# Mutating a nanobody against a HAD-superfamily hydrolase

The target is a HAD-superfamily hydrolase (subfamily IA, variant 3) from Oscillospiraceae, possibly a single domain of it: MIKAVAFDMDGVLFDTERISKSTWTQVGKEWNLPGVESLLNRAMGLNYEDTRTLFFKKYGKNFLYDDFRTRCSEIFDGELLKEGLPMKPGVLEILSYLKEAKIPVALSTSTRRVKTIAHLKQAGIEDYFEVVVTGDTVKHSKPNPEIYCNTCRALGTAPQETIAIEDSPNGLQSARRAGMFVVMIPDQVAPNKELEPFYDRVFKSLIDLKEWLCTDAFE

The starting binder is a 125-residue nanobody: QVQLVESGGGSVQAGGSLRLSCAASGSISDFDNLGWFRQAPGKEREGVAALVTSKGKTYYADSVKGRFTVSLDNAKNTVYLQMNSLKPEDTALYYCAARPPGIIIARVNFLADYWGQGTQVTVSA

Residues are numbered sequentially along each chain, without an antibody scheme. All structures and binding outcomes here are computed rather than measured.

The target site centres on a strand, V131 to V133, preceded by loop residues F129 and E130. Surrounding helices supply R113, I117, K121, E126, D127, T137, N150, R153, A154 and L155. The binder's CDR3 runs along the strand, CDR1 reaches R113, and CDR2 meets the acidic E126 and D127.

Each design mutates the working design, meaning the best so far.

## I104V

Can the I104V variant out-bind the starting design?

Prediction: No, it falls short.

In CDR3, I104 packs against target R113, I117 and V132. Valine keeps the packing and backbone hydrogen bond with V132 but, one carbon smaller, loses the other two residues. That probably explains the decline, although binder L111 gains contact with target A154.

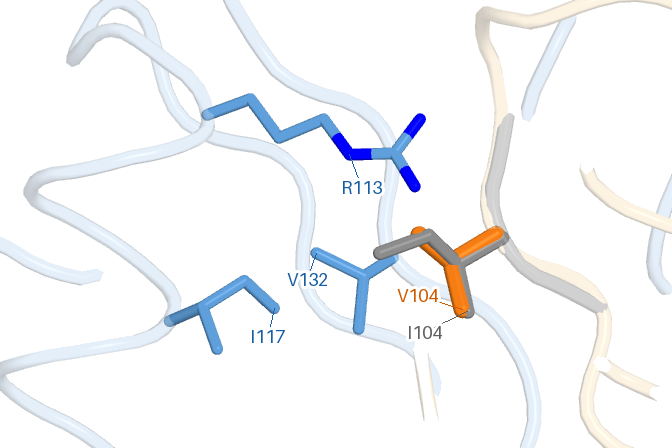
I104V near target R113, I117 and V132, with the old side chain gray, the new one orange and target residues blue. Each close-up shows one of several predicted models, with close polar atoms joined by dashes; a bond that most other predictions lack is treated as absent in the text.

## S54Y and I103R

Suppose someone swaps in S54Y and I103R. Is that an upgrade for binding?

Prediction: No, a large downgrade.

No reliable complex emerges. In CDR2, S54 only grazes target R113, I117 and K121, while I103 in CDR3 rests against target V133 and N150. Tyrosine may crowd the first spot, or arginine may bring charge to a partly nonpolar contact. Either could be responsible.

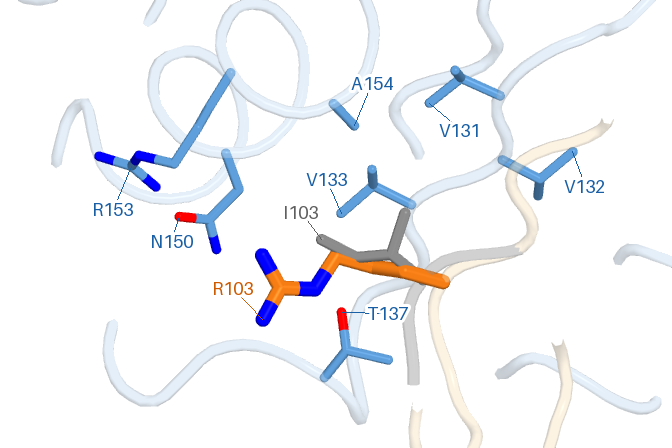
I103R among target V133, N150 and neighbouring residues.

## I104F and L111E

Claim: the variant with I104F and L111E binds about as well as the working design. True or false?

Prediction: False; it binds far worse.

The model cannot place this binder with confidence. Phenylalanine may fit poorly among target R113, I117 and V132. Glutamate could in principle pair with target R153, which L111 in CDR3 leans on, but the two effects cannot be separated.

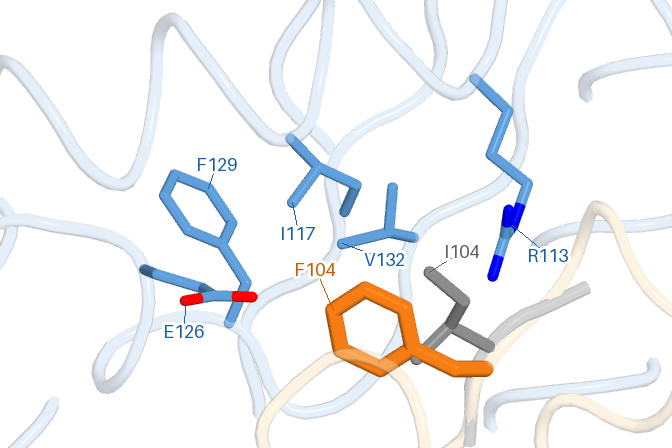
I104F beside target R113, I117 and V132.

## D32Y and G102Y

Can D32Y with G102Y out-bind the working design?

Prediction: No, it falls far short.

Both original residues hold target R113: D32 in CDR1 through a salt bridge, and G102 in CDR3 through a backbone hydrogen bond. The tyrosines remove a negative charge and add considerable bulk. No dependable binding arrangement results, and either could be the cause.

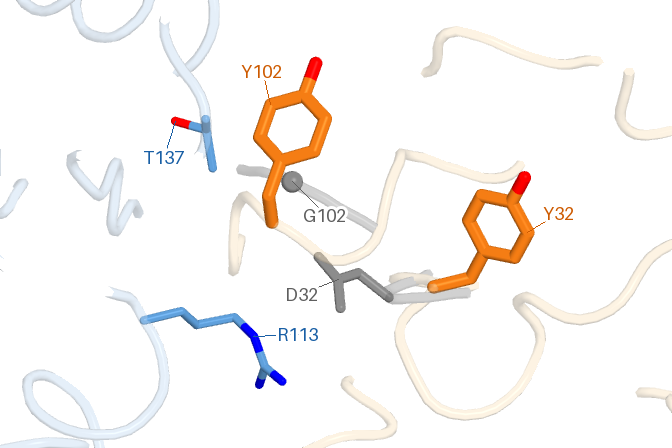
D32Y and G102Y with target R113 and T137.

## R107G

Would swapping in R107G be an upgrade for binding?

Prediction: No, a steep downgrade.

In CDR3, R107 packs against target E130, forms a salt bridge with it and hydrogen-bonds to the backbone of target A154. With glycine, the binder's placement becomes uncertain. Having no side chain against E130, or a more flexible loop, may be the reason.

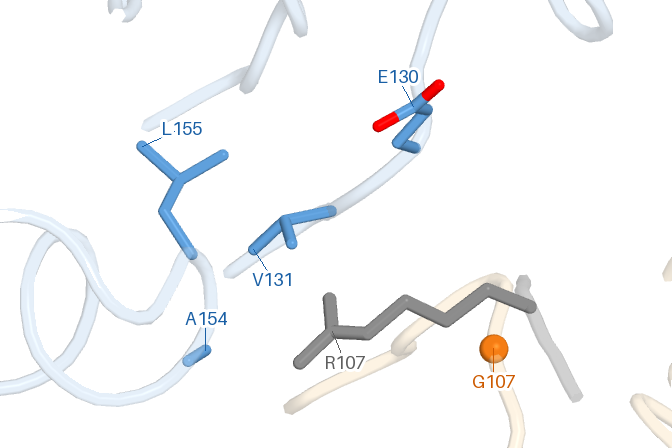
R107G near target E130 and A154.

## S54W and I105K

Claim: S54W with I105K leaves binding about the same. True or false?

Prediction: False; binding is much weaker.

No convincing complex forms. Tryptophan is far bulkier than the serine beside target R113, I117 and K121. Lysine introduces charge where I105 in CDR3 covers the nonpolar target A154. Both are plausible causes.

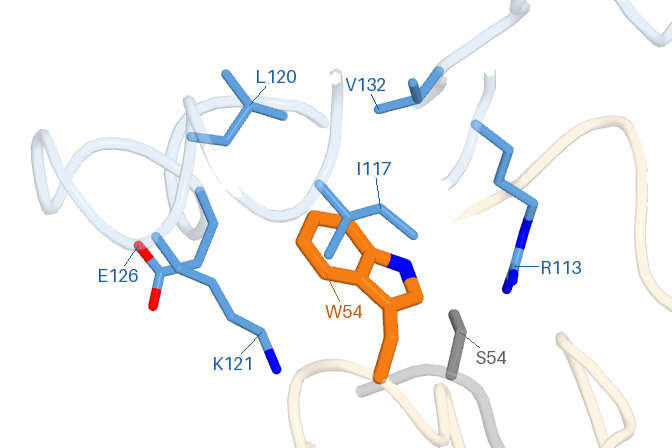
S54W near target R113, I117 and K121.

## R107N

Can the R107N variant out-bind the working design?

Prediction: No, it roughly ties.

Asparagine gives up the salt bridge and the bond to target A154, yet still packs against target E130 and hydrogen-bonds to it. Binder L111 also picks up A154. Taken with the glycine result, this suggests that engaging E130 matters more than carrying a positive charge. The working design keeps R107.

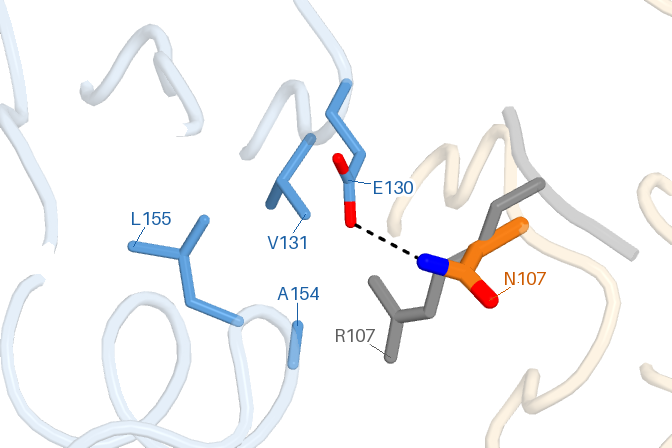
R107N beside target E130 and A154.

## D32E

Suppose someone swaps in D32E. Does binding get an upgrade?

Prediction: Yes, an upgrade.

The salt bridge from CDR1 to target R113 persists, while binder I103 loses contact with target N150. These contacts do not explain the gain, though glutamate's longer side chain may reach R113 more comfortably. D32E enters the working design.

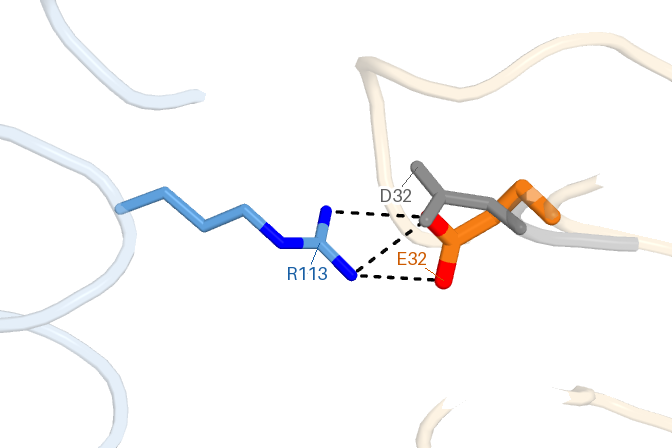
D32E with target R113.

## G102Y

Claim: the G102Y variant and the working design bind about equally. True or false?

Prediction: False; the variant binds far worse.

Even without a tyrosine at 32, this mutation leaves no trustworthy complex. Glycine's backbone bonds to target R113, and a large ring may crowd the site or distort this stretch of CDR3.

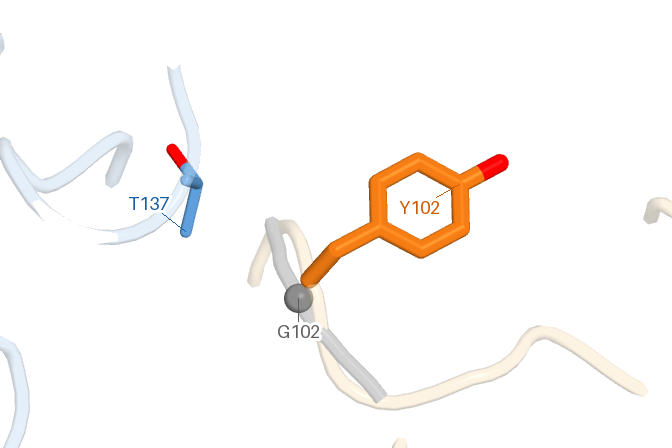
G102Y near target T137.

## E32L

Can the E32L variant out-bind the working design?

Prediction: No, it falls far behind.

Leucine cannot form a salt bridge with target R113, and the model no longer settles on a binding position. Since aspartate and glutamate both make that bridge, negative charge appears to be what position 32 needs.

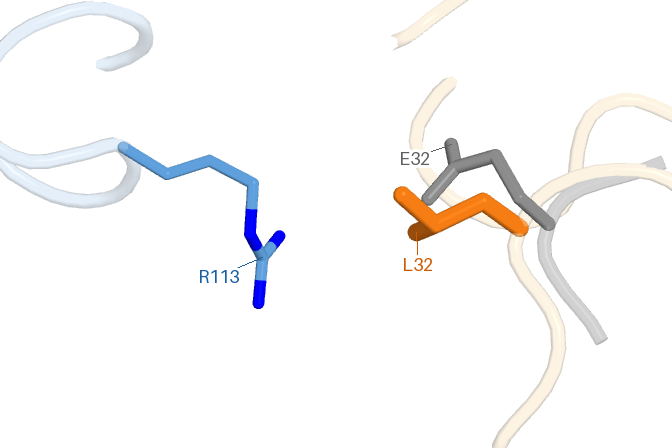
E32L beside target R113.

## K55R

Is swapping in K55R an upgrade for binding?

Prediction: Yes, it is.

In CDR2, lysine merely packs against target E126. Arginine keeps that contact, adds a salt bridge, and hydrogen-bonds to the backbones of target E126 and F129. Its broad guanidinium group can serve several acceptors at once, which likely explains the gain. K55R joins D32E in the working design.

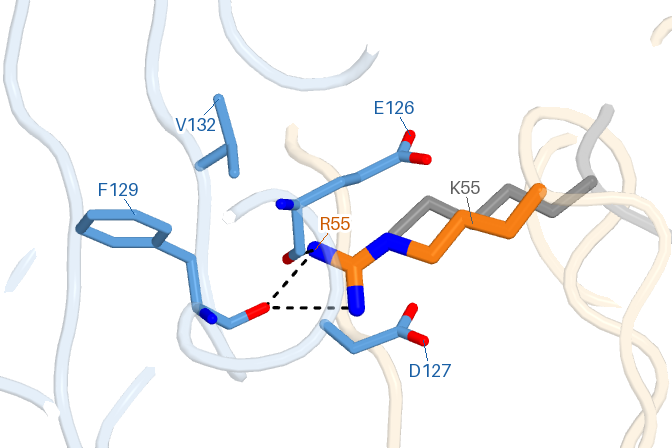
K55R with target E126, D127 and F129.

## L111D

Claim: the L111D variant binds about as well as the working design. True or false?

Prediction: True, about equally.

Leucine packs against target R153, whereas aspartate only brushes it and forms no salt bridge despite the opposite charge. This contact seems to contribute little. L111 stays.

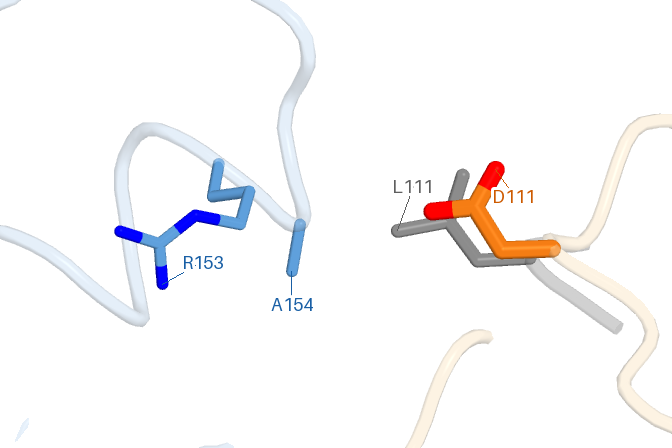
L111D near target R153 and A154.

## S54T and G102T

Can S54T with G102T out-bind the working design?

Prediction: No, it falls well short, by a large margin.

T54 gains a hydrogen bond to target R113, and T102 preserves the backbone bond to it. Binder R107, however, stops packing against target E130 and makes new contacts with target L155. Branched threonine may disturb the CDR3 loop, but neither mutation is tested alone. An extra hydrogen bond does not guarantee a better prediction.

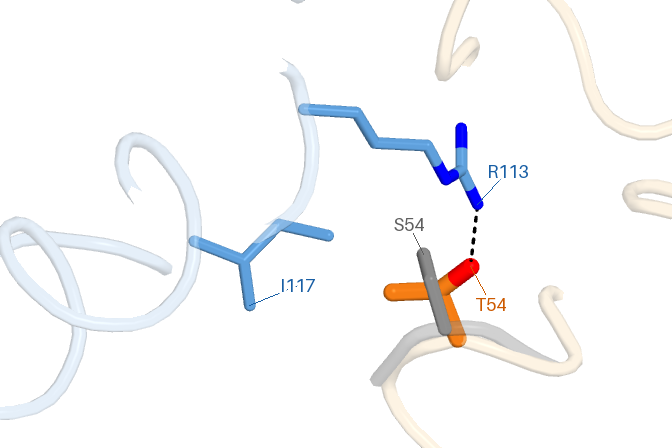
S54T beside target R113 and I117.

## P101R and I104V

Suppose someone swaps in P101R and I104V. Is that an upgrade for binding?

Prediction: Yes, an upgrade.

In CDR3, P101 has no steady target contact. Arginine packs against target R113 despite their like charges, as stacked arginines sometimes do. V104 again holds only target V132.

I104V alone was predicted to hurt, so P101R is the likelier source of the gain, perhaps by replacing lost packing on R113. That earlier design lacked E32 and R55, however, so the comparison is indirect. Both mutations are carried forward.

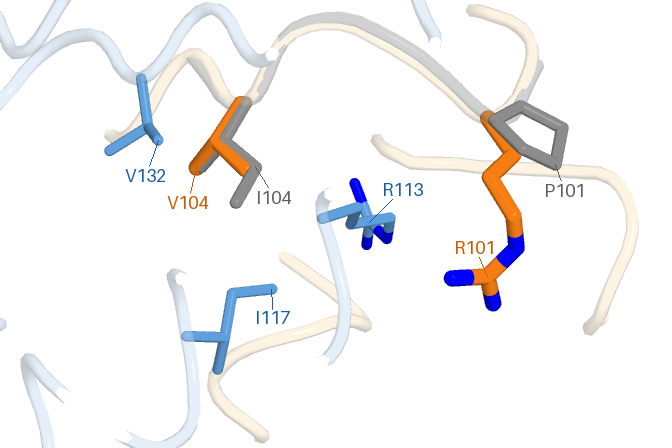
P101R and I104V with target R113, I117 and V132.

## R55N and I103M

Claim: R55N with I103M leaves binding about unchanged. True or false?

Prediction: False; the variant binds far worse.

Short, neutral asparagine loses arginine's salt bridge and backbone bonds and scarcely reaches target E126. Methionine extends the packing at 103 from target V133 to N150 and A154. Meanwhile, binder R107 loses its packing on target E130 and bonds to the backbone of target L155. The losses at 55 are a plausible cause, but methionine may contribute.

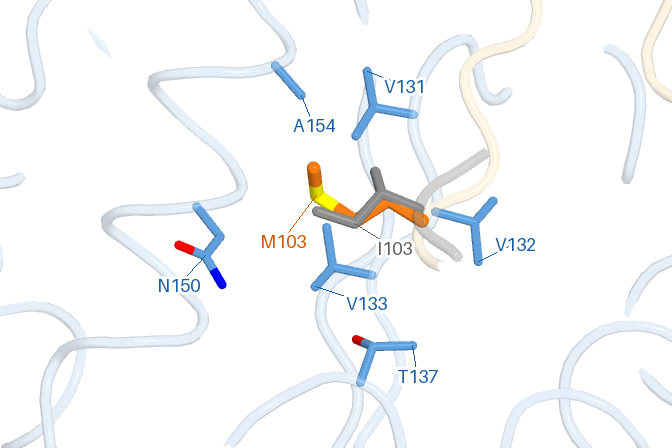
I103M among target V133, N150 and A154.

## R55K

Can the R55K variant out-bind the working design?

Prediction: No, it falls short.

Restoring lysine leaves only packing against target E126, without the salt bridge or the backbone bonds to E126 and F129. The charge is unchanged, which supports the idea that arginine's shape and hydrogen bonding provide its advantage. R55 stays.

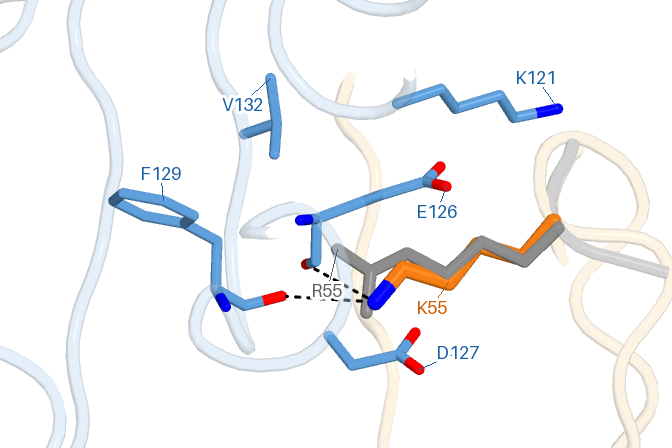
R55K near target E126 and F129.

## R101F and V104L

Would swapping in R101F and V104L be an upgrade for binding?

Prediction: No, a large downgrade.

Phenylalanine still packs against target R113 and removes the like-charge pairing. Leucine keeps valine's contacts with target V132, and binder K57 gains packing on target D127. The contacts do not explain the drop, and neither mutation can be singled out.

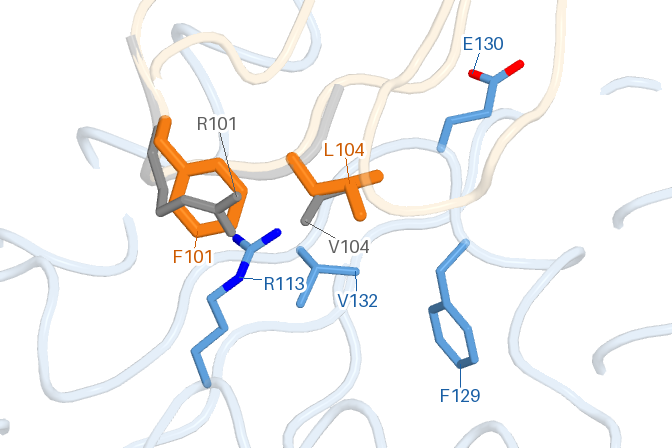
R101F and V104L with target R113 and V132.

## The best design

The best design carries D32E, K55R, P101R and I104V: QVQLVESGGGSVQAGGSLRLSCAASGSISDFENLGWFRQAPGKEREGVAALVTSRGKTYYADSVKGRFTVSLDNAKNTVYLQMNSLKPEDTALYYCAARPRGIVIARVNFLADYWGQGTQVTVSA

It is predicted to bind far better than the starting nanobody, with a confidently modelled interface.

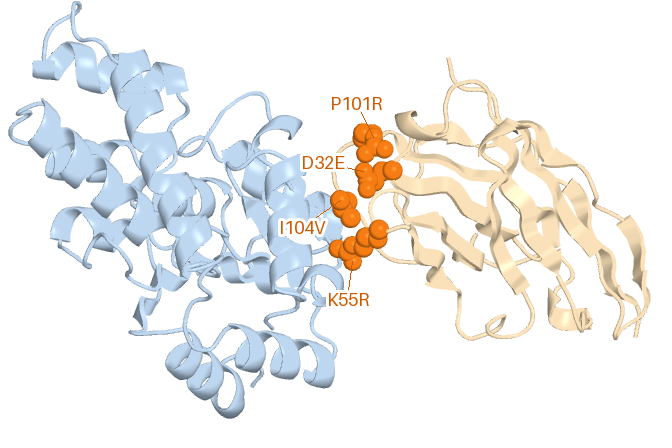
The final complex, with the target pale blue, the binder pale orange and side chains that differ from the start as orange spheres.

## What this target wants

The predictions favor a CDR3 that follows the target strand, with binder 104 and 106 making backbone hydrogen bonds to target V132 and E130. The best design has aliphatic side chains at 103, 104 and 105, against target V133, V132 and A154. Binder 107 needs a side chain that engages target E130, and arginine or asparagine serves. Position 111 accepts leucine or aspartate.

Around target R113, the predictions favor an acid at binder 32, preferably glutamate, and glycine at 102. Arginine at 101 is favored in combination with valine at 104. On the site's acidic side, binder 55 does best as arginine, bonding to target E126 and F129, while binder K57 pairs with target D127.

The clearest things to avoid are leucine at 32, tyrosine at 102 and glycine at 107. Larger residues at 54, positive charge at 103 or 105, and phenylalanine or leucine at 104 also accompany poor predictions, but only in paired mutations, so those warnings are less certain.